An isoleucine in a loop near the target's N terminus sat between two CDRs of the starting nanobody, touched by both CDR1 and CDR3. The target was a DUF882 domain-containing protein from Bacillota.

Target sequence: MRQNDIRVSENFMLYEFESPDTHEVIVHQKLIECLQKLRYKYGSTIINSGYRTLEHNKKVGGVADSQHRYGKAVDIHLKSSWTPERLADLAKECGFTGIGLYKTFVHMDIRDTPVRFDNR

Starting nanobody: EVQLVESGGGLVQPGGSLRLSCAASGRTSSLFAMAWFRQAPGQEREFVAGILVNGRVTLYADSVRGRFTNSRDNSKNTLYLQMNSLRAEDTAVYYCAAKPKRGNMITFDPSEYDYWGQGTLVTVSS

A model of the two together, with the target as the first chain:
């Protein structure tokens, strides 16, 4: 039986958000809502990273207080037909407040105080 | 066939904490998910937090934003809601709810939950 083979929105399954080490998941209703809005305009959407346990976050080099640790963030794969700036702008339009630009993905989260940062 | 009993409500000042409990009894082996909902006067019942009975998946409404923690005691069939940094807008009757597996979808909609407790009142007031 596949863990977290459970639908959470029209286009997303729970296992897409799990920490890969333990299959544990914390999700927020707003994260799913914002991501589903994004999906309607972005098309096929691959989540590179969602919820992270403390141990997994350390392993992948995340900051100690990463929004991923609280189930408030997703890293979305950047399709070759899009620029990071275009995807970041769409993320803001869809309700994401923390937005980070990377070379191959855009970090999107629902933190309280809006921020945009560039780690390319 | 499943009975849910909430406890732990009461009067608390802003910034305070409360811990709600929900004891499940009866044919609990069929349950898939348990959740807390709340209803303030004149408002619709709203999702607060949920957990799958495997204990490994937790869901939260944005309105509680890390202030509330959902947990389950597997040995006692008891769901807990730890509420910290309480605010006046948290004043509501809090309901425990549970559902069996119907398909493979998690939902925040109260109409999808089969079993409900009687509710416990939480009042946050100076």
């Amino acid at each position: 039986m596949r863990q977290n083979d459970i639908r959470v929105s029209e286009n997303f399954m729970l296992y897409e958000f799990e920490s890969p080490d333990t299959h544990e998941v914390i999700v927020h209703q707003k994260l799913i809502e914002c991501l589903q809005k994004l999906r309607y305009k972005y098309g096929s959407t691959i989540i590179n990273s969602g919820y992270r346990t403390l141990e997994h976050n350390k392993k992948v080099g995340g900051v100690a207080d990463s929004q991923h640790r609280y189930g408030k963030a997703v890293d979305i794969h950047l399709k070759s037909s899009w620029t990071p700036e275009r995807l970041a702008d769409l993320a803001k339009e869809c309700g994401f407040t923390g937005i980070g630009l990377y070379k191959t993905f855009v970090h999107m989260d629902i933190r309280d105080t809006p921020v945009r940062f560039d780690n390319r | 066939e499943v009975q849910l009993v909430e406890s732990g409500g009461g009067l608390v000042q802003p910034g305070g904490s409360l811990r709600l409990s929900c004891a499940a009894s009866g044919r609990t082996s069929s349950l898939f998910a348990m959740a807390w909902f709340r209803q303030a006067p004149g408002q619709e019942r709203e999702f607060v937090a949920g957990i799958l009975v495997n204990g490994r998946v937790t869901l939260y409404a944005d309105s509680v934003r890390g202030r509330f923690t959902n947990s389950r005691d597997n040995s006692k069939n008891t769901l807990y809601l730890q509420m910290n940094s309480l605010r006046a807008e948290d004043t509501a009757v809090y309901y425990c709810a549970a559902k069996p597996k119907r398909g493979n979808m998690i939902t925040f909609d109260p109409s999808e939950y089969d079993y409900w407790g009687q509710g416990t009142l939480v009042t946050v007031s100076s």

The binder's CDR2 and adjoining framework paired backbone to backbone with the target strand around Val25 to Val27, while CDR3 hydrogen-bonded to the backbone of target Arg7. Numbering runs sequentially along each chain, without an antibody scheme. All structures and binding effects were computed rather than measured. Each variant was built on the best design so far, called the reference, and compared with it.

So here's the deal with the F108L variant: it was predicted to bind far worse. In CDR3, Phe108 had rested against target Gln29 and Ile32, and with leucine the binder could not be placed reliably. Leucine is also hydrophobic, so the ring's size or flatness probably mattered.

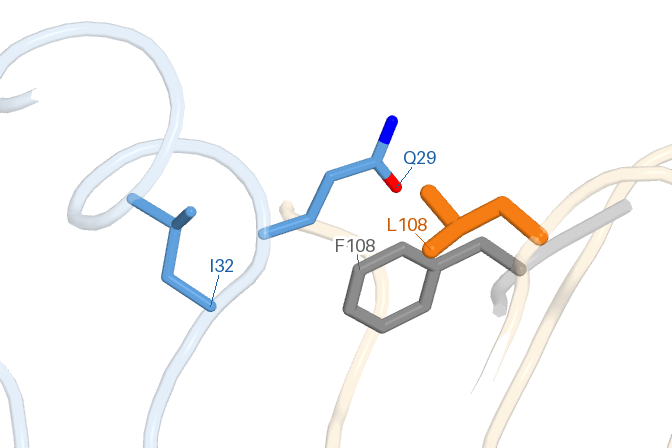
F108L beside target Gln29 and Ile32, with the old side chain gray, the new one orange and target residues blue. These views use one predicted model apiece and draw its polar contacts as dashes; the text follows the consensus of the predictions, so the two can differ.

The computed effect of R56P/F108V was strongly unfavorable. In CDR2, Arg56 had touched target Glu24 and hydrogen-bonded to the backbones of Thr22 and Val25. No dependable complex emerged. Proline lacks the backbone NH used in strand pairing and valine removed the ring at 108, so either could have been responsible.

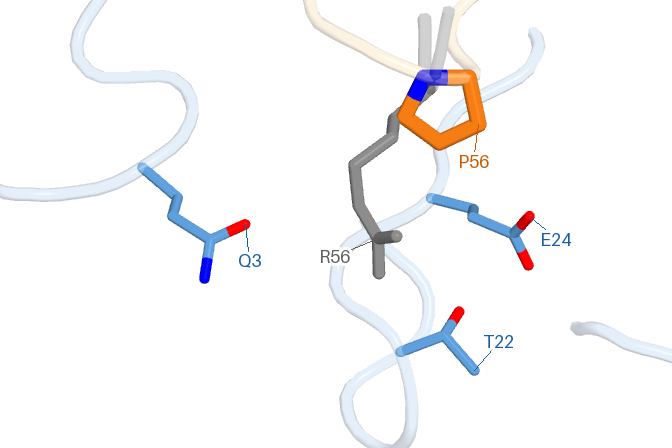
R56P laid onto the earlier pose, near target Gln3, Thr22 and Glu24.

The L59Q edit seemed to hurt predicted binding badly. Leu59 of CDR2 had lain against target Val27, and glutamine left the docking uncertain. A polar amide was presumably a poor partner for that nonpolar side chain.

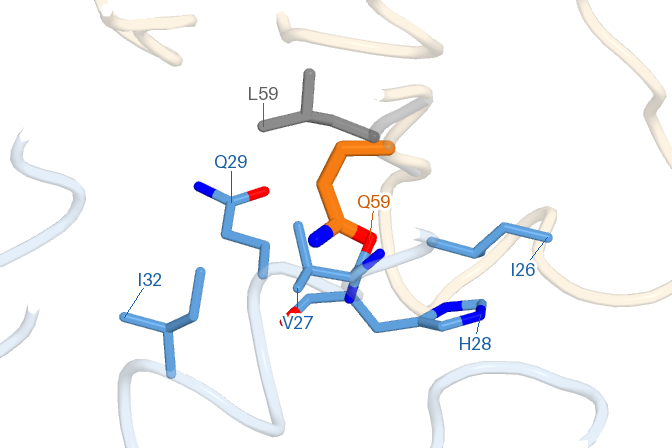
L59Q laid onto the earlier pose, with target Ile26 through Gln29 and Ile32.

Modelled binding after R56V/F108S deteriorated sharply, and no convincing arrangement was found. Valine could not offer binder Arg56's side-chain hydrogen bond to target Thr22, and serine had little surface to cover target Ile32. Their separate costs were unresolved.

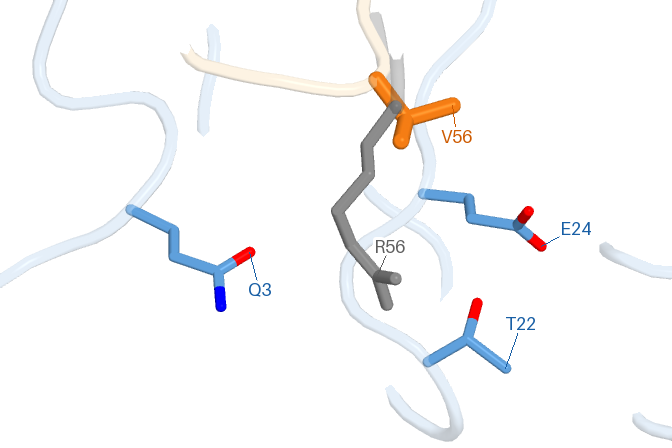
R56V near target Gln3, Thr22 and Glu24.

In this binder, T58M boosted predicted binding and became the reference. This CDR2 position kept its backbone hydrogen bonds to target Val25 and Val27, and methionine also reached Ile26 between them. The longer, flexible side chain plausibly added hydrophobic contact without disturbing the pairing.

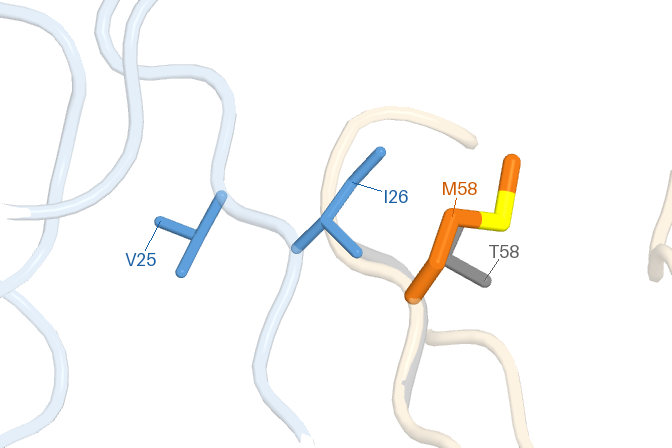
T58M beside target Val25 and Ile26.

The story with R56W was much weaker predicted binding. Tryptophan kept the contact with target Glu24 and the backbone bond to Val25, but lost the hydrogen bond to Thr22. Binder Met58 also came off target Ile26, while binder Arg65 settled against target His28 and Lys72. The bulky indole may have shifted the way the strands met.

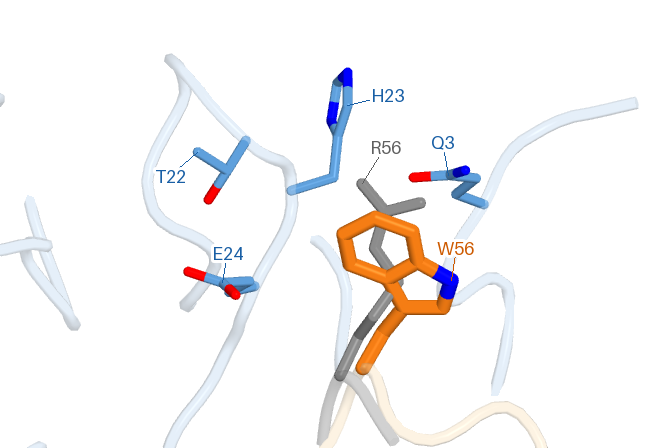
R56W among target Gln3, Thr22, His23 and Glu24.

For F32Y, the modelled effect was unfavorable. Both rings at this CDR1 position touched target Ile6, so the contacts did not explain the loss. The added hydroxyl may have been awkward to accommodate.

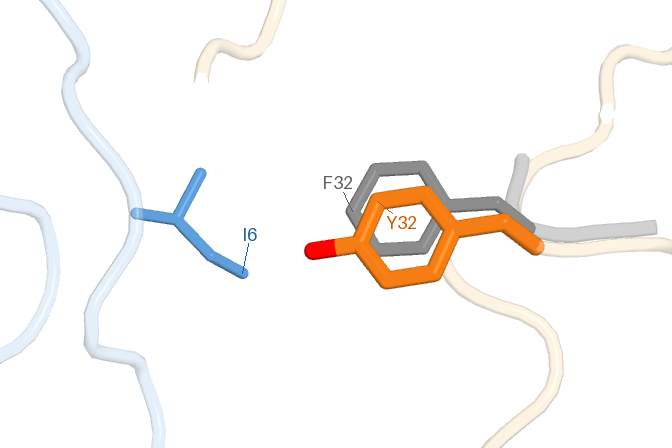
F32Y next to target Ile6.

V57N appeared to do heavy damage to computed binding. Val57 of CDR2 had nestled against target Leu14 and Val25, whereas the variant had no trustworthy placement. Asparagine is similar in size but polar and less suited to strands, and either property could have counted against it.

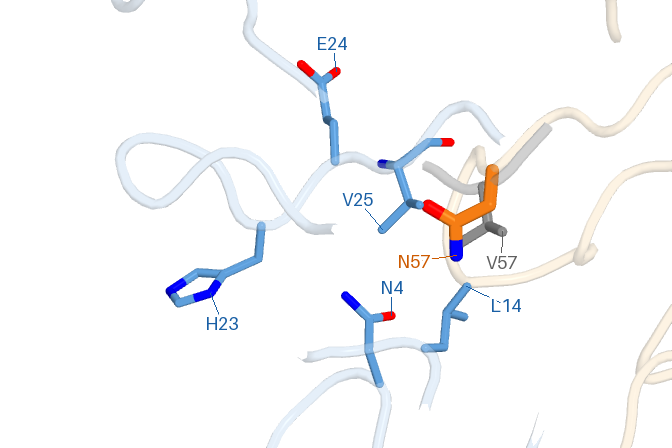
V57N laid onto the earlier pose, near target Leu14, Glu24 and Val25.

Predicted binding declined after M58R/K101P. Arginine preserved the backbone bonds to target Val25 and Val27 and the contact with Ile26, while CDR3 position 101 made no lasting contact before or after. A charge beside isoleucine might have been costly, but this pair could not separate the edits.

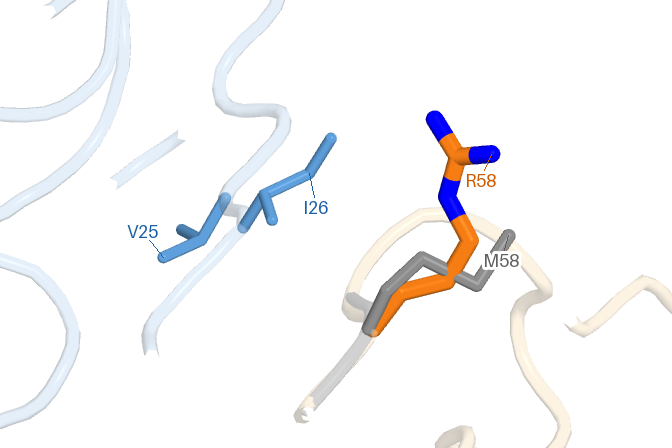
M58R beside target Val25 and Ile26.

In this nanobody, F32I/N104Q reduced expected binding. Binder Ile32 still met target Ile6, and Gln104 in CDR3 retained the backbone bond to target Arg7. With the same partners throughout, neither the cause nor the responsible edit was evident.

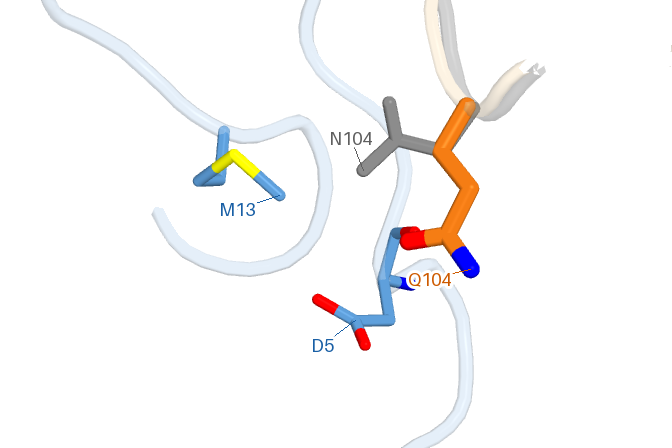
N104Q with target Asp5 and Met13.

As for P100G, it was predicted to bind worse. Neither residue at this CDR3 position consistently touched the target, so any explanation was indirect. Proline restricts the backbone and glycine frees it, which may have loosened the loop.

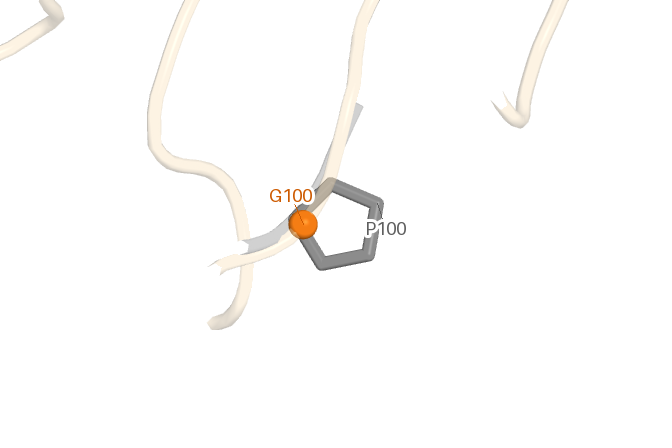
P100G, with no target residue close enough to draw.

The computed effect of M105Y was neutral, and the reference kept methionine. Tyrosine leaned on target Arg7 as methionine had, and its CDR3 neighbor Ile106 picked up target Val8. Apparently either a ring or a flexible chain could lie along that arginine.

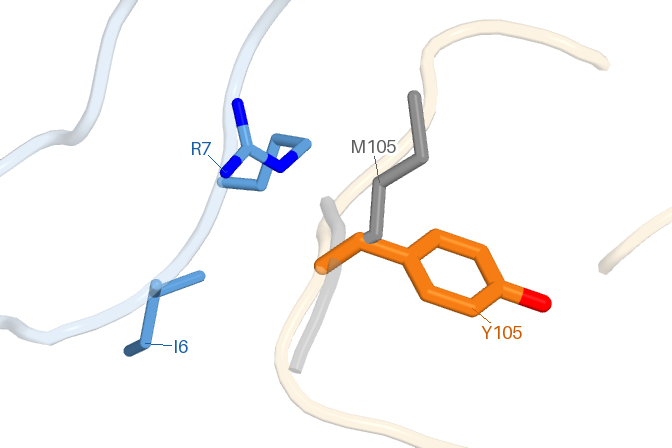
M105Y beside target Ile6 and Arg7.

G55R seemed to help predicted binding, and it joined T58M in the reference. Glycine in CDR2 had made no stable contact, whereas arginine lay against target Ile6, probably using its hydrocarbon stem. Binder Asn104 also reached target Ile6, and binder Ile106 gained target Val8 and Leu14, although binder Leu59 lost target Val27. Closer packing around the target's N-terminal loop was a likely reason for the gain.

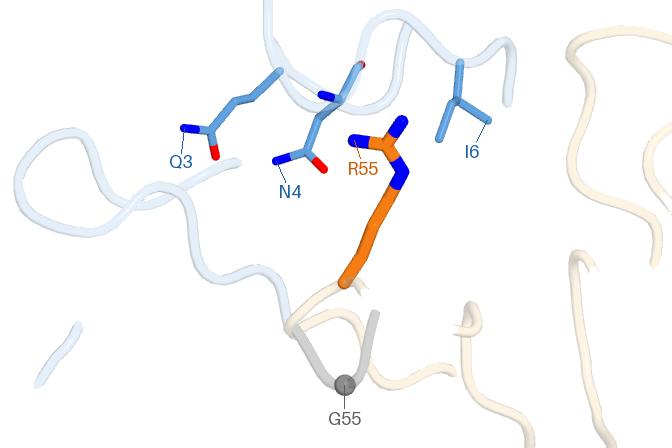
G55R near target Gln3, Asn4 and Ile6, with the old binder laid onto the new pose.

Modelled binding after K101P/G103N improved, and both edits entered the reference. Neither CDR3 position held a steady contact before or after. Elsewhere, binder Leu59 regained target Val27 and binder Phe108 slipped off target Ile32. Adding a proline and removing a glycine may have stiffened the loop, but neither edit was tested alone, and K101P had also been part of an unfavorable pair.

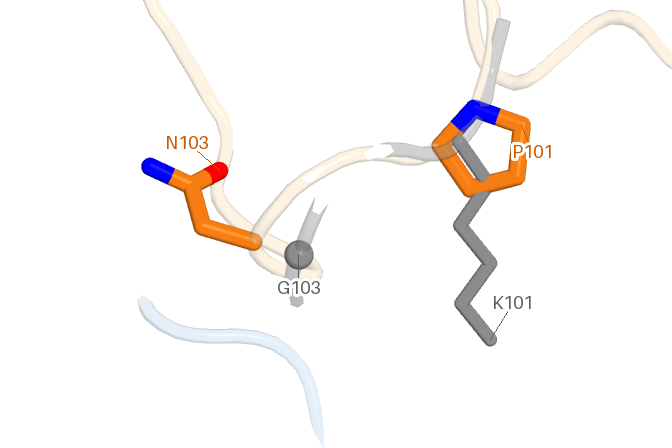
K101P/G103N, with no target residue near enough to draw.

In this binder, R56Y left predicted binding about the same and was not kept. By then, binder Arg56 formed a salt bridge with target Glu24 and no longer bonded to Thr22. Tyrosine gave up the bridge but retained the Glu24 packing and the Val25 backbone bond. Binder Met58 and Phe108 recovered target Ile26 and Ile32, respectively, perhaps in compensation, while binder Leu59 lost target Val27.

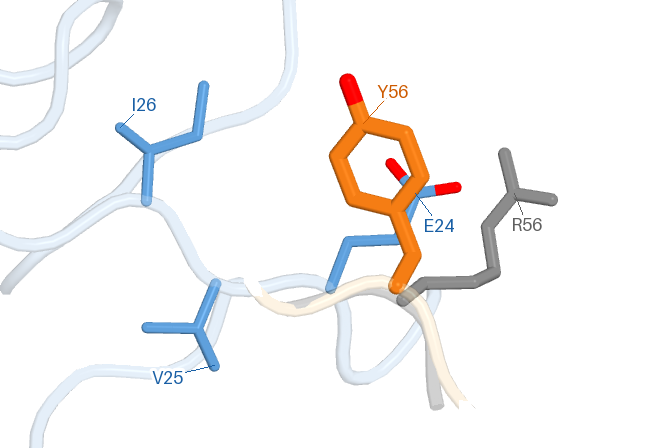
R56Y alongside target Glu24, Val25 and Ile26.

Here's how F32R/F108W went: it was expected to bind far worse. The two binder phenylalanines had touched target Ile6 and Gln29, respectively, and their replacement left no credible binding geometry. Charge beside the isoleucine, extra bulk at 108, or both could have been to blame.

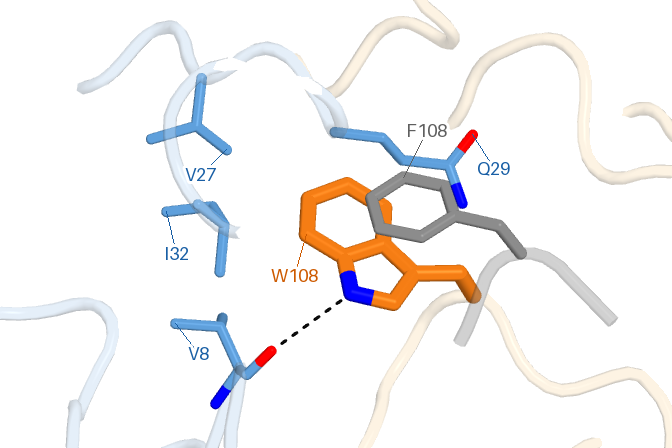
F108W among target Val8, Val27, Gln29 and Ile32.

The predicted effect of F108Y was strongly unfavorable. Binder Phe108 had rested on target Gln29, and one added hydroxyl was enough to make the complex uncertain. Together with F108L, this suggested a snug site suited to a plain phenyl ring.

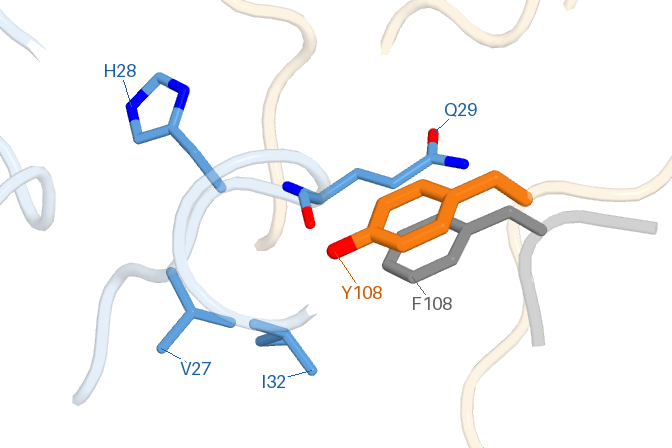
F108Y near target Val27, His28, Gln29 and Ile32.

The best design overall was G55R/T58M/K101P/G103N, which had a confidently modelled interface and was predicted to bind far better than the start.

Final sequence: EVQLVESGGGLVQPGGSLRLSCAASGRTSSLFAMAWFRQAPGQEREFVAGILVNRRVMLYADSVRGRFTNSRDNSKNTLYLQMNSLRAEDTAVYYCAAKPPRNNMITFDPSEYDYWGQGTLVTVSS

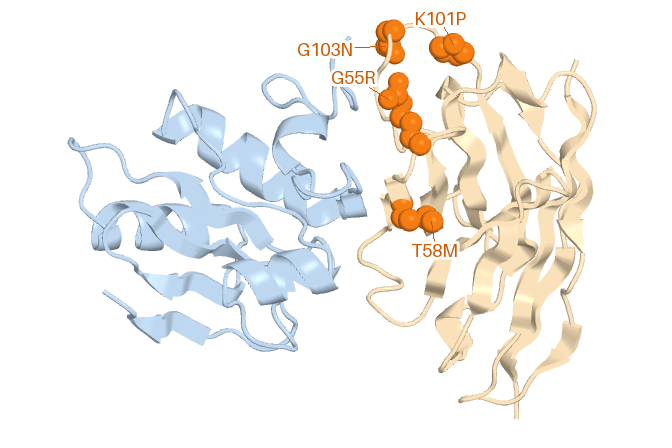
The final complex, with the target pale blue, the binder pale orange and side chains that differ from the start as orange spheres.

The predictions favored a binder with two stretches of backbone pairing: positions 56, 58 and 60 along target Val25 to Gln29, and positions 104 and 106 at target Arg7. Around these they favored nonpolar binder side chains, namely Val57 against target Leu14 and Val25, Leu59 against Val27, Phe108 against Gln29 and Phe32 against Ile6. Long side chains suited binder positions 55 (arginine) and 58 (methionine), although the latter's contact with target Ile26 was absent from the final model. In CDR3 they preferred Pro100, plus Pro101 and Asn103 as a pair. Binder Tyr60, Asp62, Ile106 and Arg65, which formed a salt bridge with target Asp112, also sat in the interface but were never varied.

Tyrosine was tolerated at binder positions 56 and 105. The predictions argued against polar amides at 57 or 59, tryptophan at 56, tyrosine at 32, glycine at 100 and, most consistently, replacing Phe108.